Designing a minibinder against Imm1

The target is the immunity protein Imm1 from Actinomycetes. Its binding site spans several strands and their surrounding loops, mixing nonpolar, polar and charged side chains.

Target sequence: MVLRAELRYRRDRIDRPDYLNSLEEVDTLIDELLASPANENLAQIIHLDRETIRLNIPGGRGTEIPDHEFQVGVDKELQVGVLLFIDRSGNFVTAGPANSRNAPEYYLAGHWSQFPDQVEISIDLVREAVKEFLASGGKRPACVSWKNQYPDD

Starting minibinder, 66 residues: MRKITLEDAEKLRRAIKFGVKLSAVEEIVEIVETAKSNGNEEYAEIVDKAADYLKDRYGIEVKPLN

Structure prediction before any mutation:
Amino acid sequence: MVLRAELRYRRDRIDRPDYLNSLEEVDTLIDELLASPANENLAQIIHLDRETIRLNIPGGRGTEIPDHEFQVGVDKELQVGVLLFIDRSGNFVTAGPANSRNAPEYYLAGHWSQFPDQVEISIDLVREAVKEFLASGGKRPACVSWKNQYPDD
Amino acid sequence: MRKITLEDAEKLRRAIKFGVKLSAVEEIVEIVETAKSNGNEEYAEIVDKAADYLKDRYGIEVKPLN
């Protein structure tokens, strides 16, 4: 199995993504995110072995999007990060310790995102989870705890 | 032509803030298309942010309906 994932986090490269082709490159990515401006500290990763889904957009236009999304965020000052995994089964975020902060904010290529309370985990776990995602062919990593992103009403 | 409502604008704000479910991407696209087709200036800022979100996350460029 070829380890291939498409990677976006820099605002100036949204149309020209980077790629992850090895587990070693995951550590390079995390180091680069930690060194990045605060408004580029969340990355989108799409595994290229997974299928796309077709959207039915009004006006008869068809568009294909990935069947999943994996987001990886880091906070340099607190040395924590967050993971988001989306597929057909739902939207999931990491479950962090009860004493971690509320409603942390991350930026994907300058786009502000606010996460639920207590979602942040150690950078070591972030690295491990991204490596598992890449090696598994894009499955939701099992090495971290997950919870639903959308609270029940 | 339908103008987007406060409820539509809140859906866009929520999608940008919390992410969107895959099953709801088509609805978000429809709201942005409607606003662009009607020249809706009342919510122009959130519509522009949502359009950027769709482009950056999914590669979707939303254009006005003909």

All structures here are models, and every effect on binding is a computed estimate that no experiment has checked. Each variant is compared with its parent, the best design so far, and mutations always refer to the binder.

Q: Loop residue G19 makes a backbone hydrogen bond to target Y150. R57, in helix 3, makes one to target Q44, forms a salt bridge with E69 and rests against L108. What do G19L and R57D do together?

A: They are predicted to be harmful, and the parent stays. No reliable bound arrangement emerges. Leucine may crowd the loop, or aspartate may repel E69.

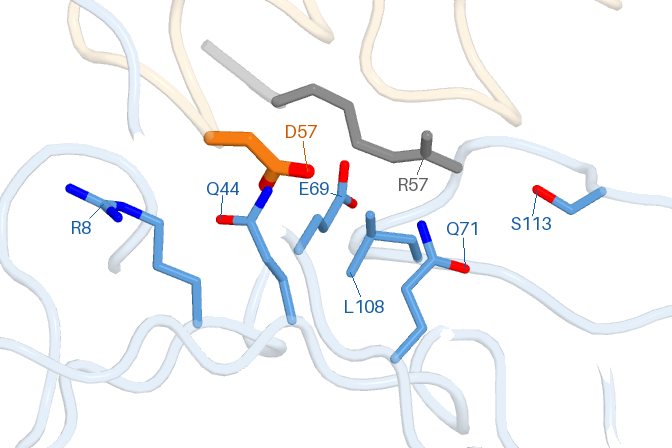
R57D overlaid on the parent's pose, with the old side chain gray, the new one orange, and target residues including Q44, E69 and L108 blue. Each close-up shows one of several predicted models, with close polar atoms joined by dashes; a bond that most other predictions lack is treated as absent in the text.

Q: L22, in helix 2, lies against target D67, I86 and D87. How does L22H fare?

A: It underperforms in silico and is dropped. Its placement is uncertain, but a polar ring plausibly suits I86 less than leucine does.

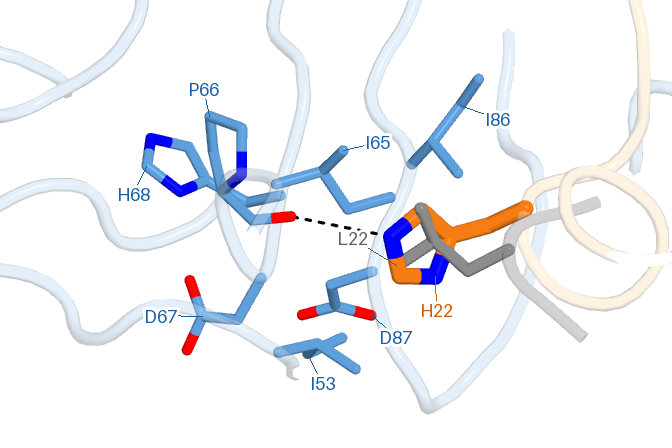
L22H beside target D67, I86 and D87.

Q: What if R57L alone replaces the arginine that meets target Q44, E69 and L108?

A: This variant is predicted to bind better and becomes the parent. Leucine keeps the Q44 backbone bond and L108 contact, although the salt bridge goes, as does binder V20's bond to target N91. Nonpolar packing seems to matter more here than charge pairing.

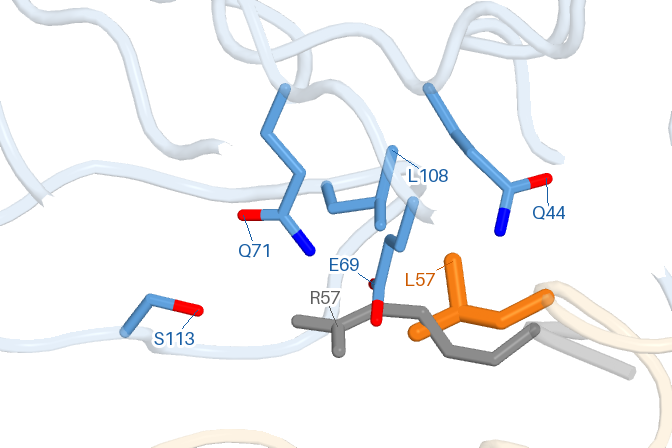
R57L among target Q44, E69 and L108.

Q: R14, in helix 1, has no lasting target contact, and loop residue E61 only grazes target R61. What follows from R14F with E61D?

A: Binding is predicted to weaken, so neither is kept. F14 meets target Y150, D61 finds no steady partner, and binder K17 gains a backbone bond with target Q114. These contacts do not explain the decline.

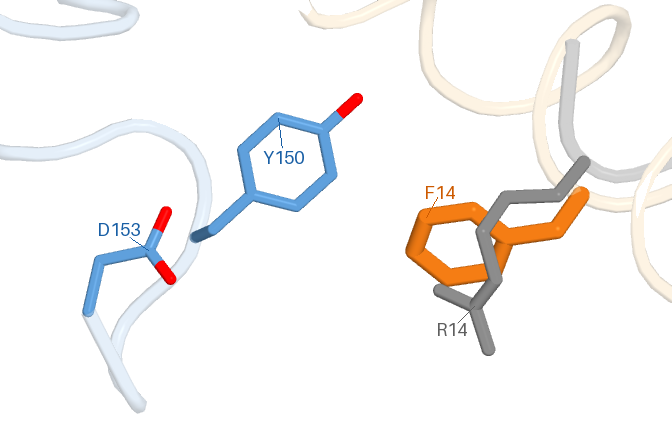
R14F near target Y150 and D153.

Q: Loop residue V20 just brushes target I86. What does V20H do?

A: It is predicted to be very harmful and is discarded. The model cannot place the binder reliably, perhaps because histidine is too bulky for this turn.

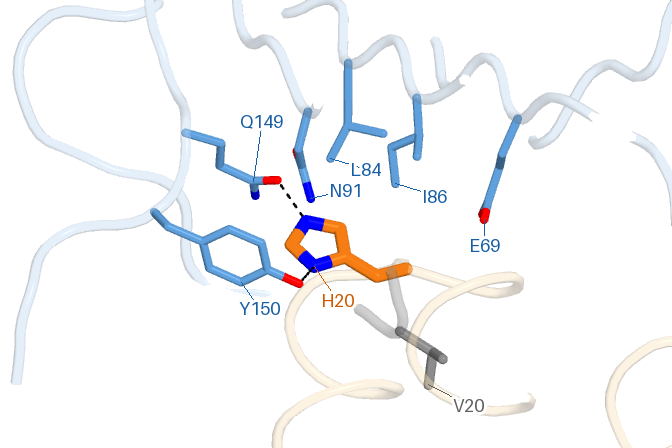
V20H with target I86, N91 and Y150.

Q: G19 now lightly touches target Y150, while I60, in another loop, leans on target I65. What about G19M with I60M?

A: The pair is predicted to bind far worse, and the parent stands. There is no dependable pose. The loop may need glycine's small size, though I60M could also be responsible.

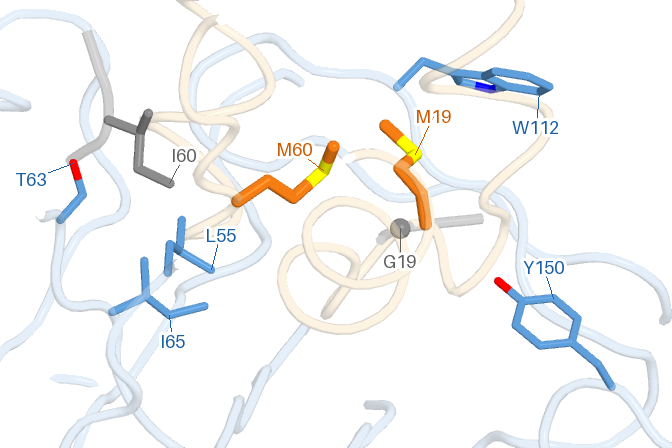
G19M and I60M overlaid on the parent's pose, with target T63, I65 and Y150.

Q: Loop residue K21 lies along target Y150. How does K21Y compare?

A: It greatly underperforms in silico and is set aside, with no clear bound position. A rigid ring may not fit where flexible lysine does.

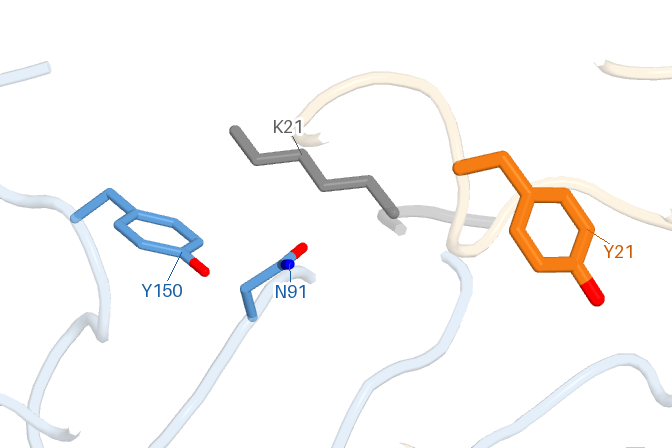
K21Y overlaid on the parent's pose, near target N91 and Y150.

Q: In helix 3, D52 skims target H111, while Y58 contacts target I65 and hydrogen-bonds to E69. What comes of D52S with Y58M?

A: Much weaker binding is predicted, and both are rejected. The complex is uncertain. Losing tyrosine's bond to E69 is a possible cause, but the mutations are not tested separately.

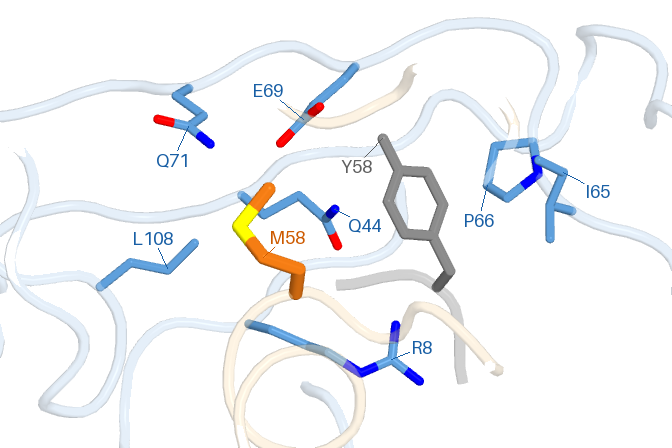
Y58M overlaid on the parent's pose, beside target I65, P66 and E69.

Q: F18, in helix 1, rests on target Y150 and makes a backbone bond to Q149. What happens when F18Y adds a hydroxyl?

A: The variant is predicted to bind worse, so phenylalanine stays. Tyrosine retains both contacts and adds packing against Q149, which leaves the result unexplained.

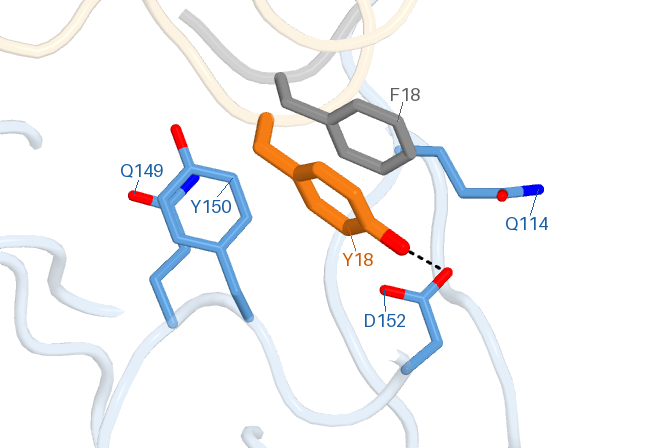
F18Y alongside target Q149 and Y150.

Q: L57 touches target L108 and makes a backbone bond to Q44. How does the shorter side chain of L57V do?

A: It underperforms in silico, and leucine remains. No trustworthy pose results. Valine may fall short of L108, and its branching near the backbone suits helices less well.

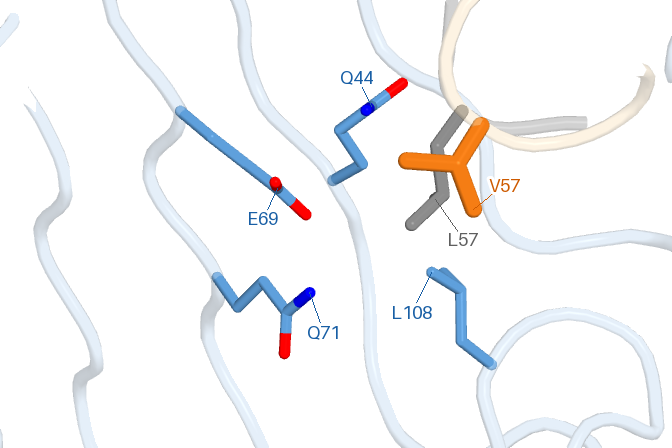
L57V with target Q44 and L108.

Q: K17, in helix 1, sits against target Q114. What is the effect of K17R?

A: It is predicted to be helpful and is carried forward. Arginine keeps the packing and adds a hydrogen bond to Q114, probably through the longer reach of its guanidinium group.

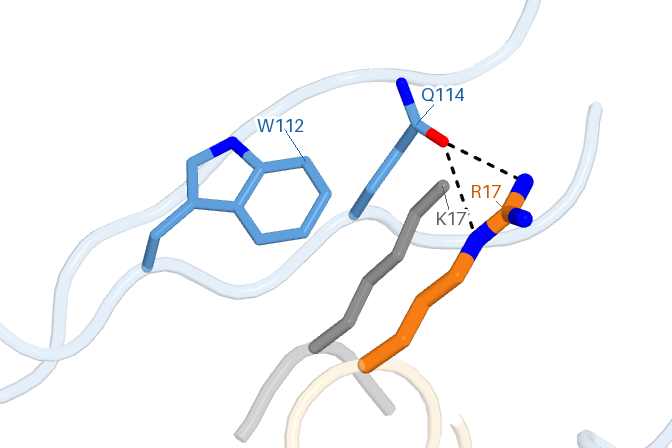
K17R beside target W112 and Q114.

Q: F18 now contacts target Q149, Y150 and P151, and together with G19 makes backbone bonds to N91, Q149 and Y150. What do F18D and G19D bring?

A: They are predicted to be very harmful and are abandoned. The binder has no settled placement. Losing the ring, losing glycine's flexibility or bringing negative charge near the target's acidic tail could each contribute.

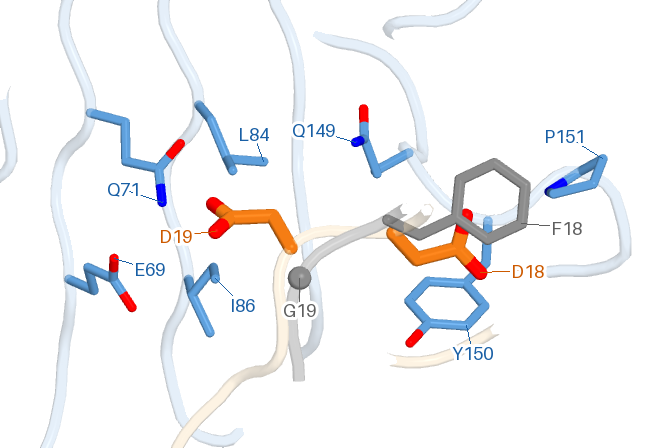
F18D and G19D overlaid on the parent's pose, with target Q149, Y150 and P151.

Q: Y58 meets target I65 and hydrogen-bonds to E69. What if Y58F removes only its hydroxyl?

A: Predicted binding is far worse, so tyrosine stays. Even with the ring preserved, no reliable complex forms, suggesting that the bond to E69 is an anchor.

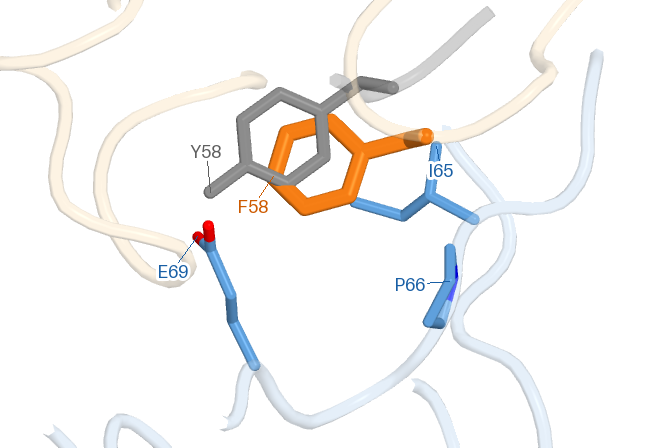
Y58F near target I65, P66 and E69.

Q: V29, in helix 2, contacts target I57. How does the longer V29M fare?

A: It underperforms badly in silico and is not kept. Methionine reaches target L55 as well as I57, and binder R17 gains a backbone bond with target Q114. However, binder R14 loses a salt bridge it has by now formed with target D152, and binder F18 loses target N91 and P151. The extra bulk may shift the whole binder.

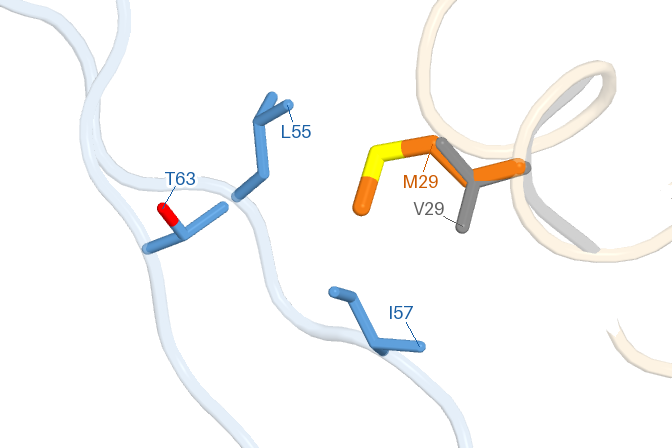
V29M among target L55, I57 and T63.

Q: V20 only grazes target I86, N91 and Y150. What does V20P do to this loop?

A: The variant is predicted to bind more tightly and becomes the parent. P20 makes a backbone bond to N91, and binder L22 picks up target I53. Compact, rigid proline may hold the loop in a suitable shape.

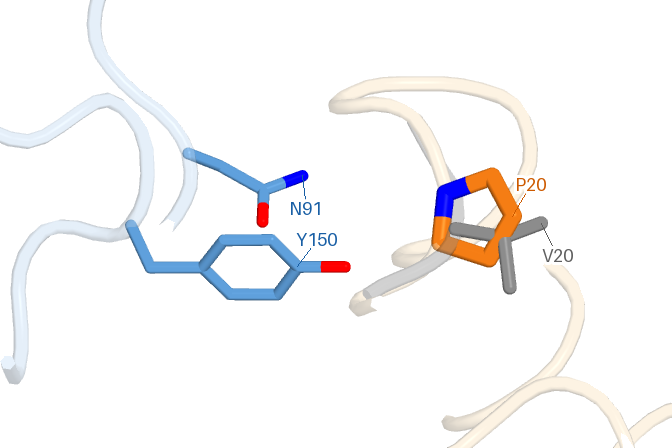
V20P beside target N91 and Y150.

Q: F18 lies against target Q149, Y150 and P151, and V25, in helix 2, against target I65. What happens with F18Y and V25I together?

A: The pair outperforms the parent in silico, and both are kept. Y18 preserves the packing and the Q149 backbone bond, I25 only brushes target L55 and I65, and binder L22 loses target I53. The contacts offer no clear explanation. F18Y alone underperformed on an earlier parent, so the gain could reflect V25I, the pairing or the changed background.

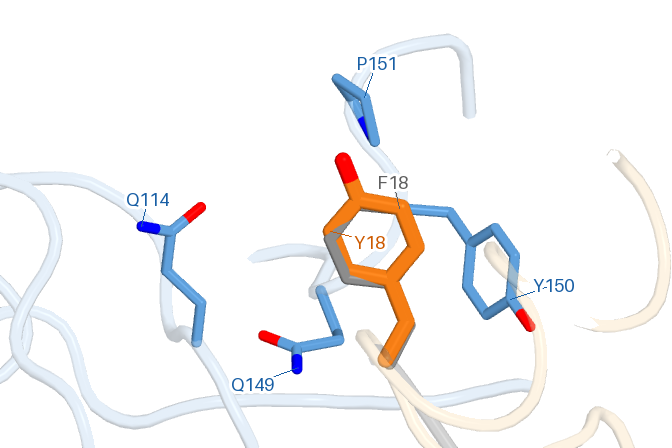
F18Y with target Q149, Y150 and P151.

Q: L57 now nestles against target Q44, L108 and H111, keeping its backbone bond to Q44. What does L57K do?

A: It is predicted to bind much more weakly and is rejected. Lysine retains only L108. Since leucine also outperforms arginine and valine, this spot probably favors a nonpolar side chain with enough reach.

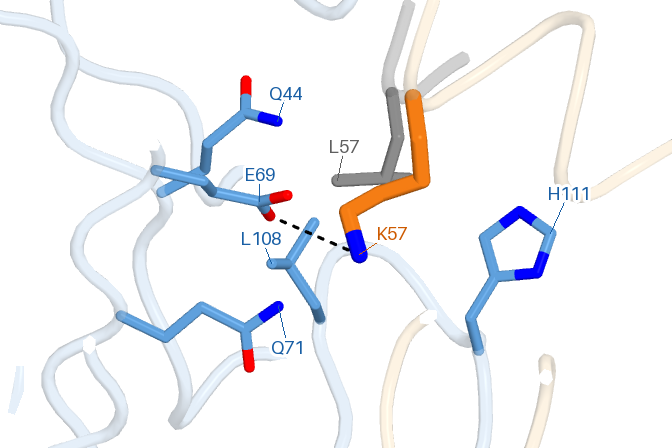
L57K among target Q44, L108 and H111.

The best design carries K17R, F18Y, V20P, V25I and R57L. It is predicted to bind far better than the starting design, and its interface is modelled with confidence.

Final sequence: MRKITLEDAEKLRRAIRYGPKLSAIEEIVEIVETAKSNGNEEYAEIVDKAADYLKDLYGIEVKPLN

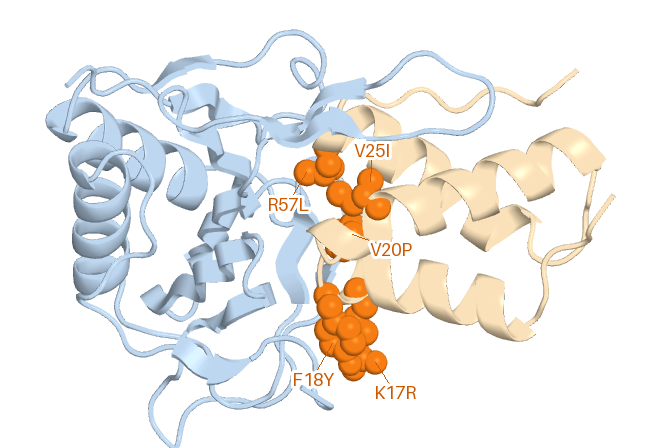
The final complex, with the target pale blue, the binder pale orange and side chains that differ from the start as orange spheres.

What, then, does Imm1 want from a binder? In helix 3, the predictions favor leucine at 57, against target Q44, L108 and H111, and tyrosine at 58, hydrogen-bonded to target E69. In helix 1, they favor arginine at 17 for target Q114 and an aromatic ring at 18 against target Y150, with no isolated evidence that tyrosine is superior. The following loop does best with glycine at 19 and proline at 20, making backbone bonds to target N91.

The favored design also keeps binder R14 and K21 paired with target D152 and D153, leucine at 22 against target I86, and a small valine at 29 against target I57. The predictions argue against aromatic replacements at 20 through 22, a longer side chain at 29, a charged or shorter one at 57, and removing the hydroxyl at 58. Replacing G19 also looks risky, although it is only ever changed alongside another residue.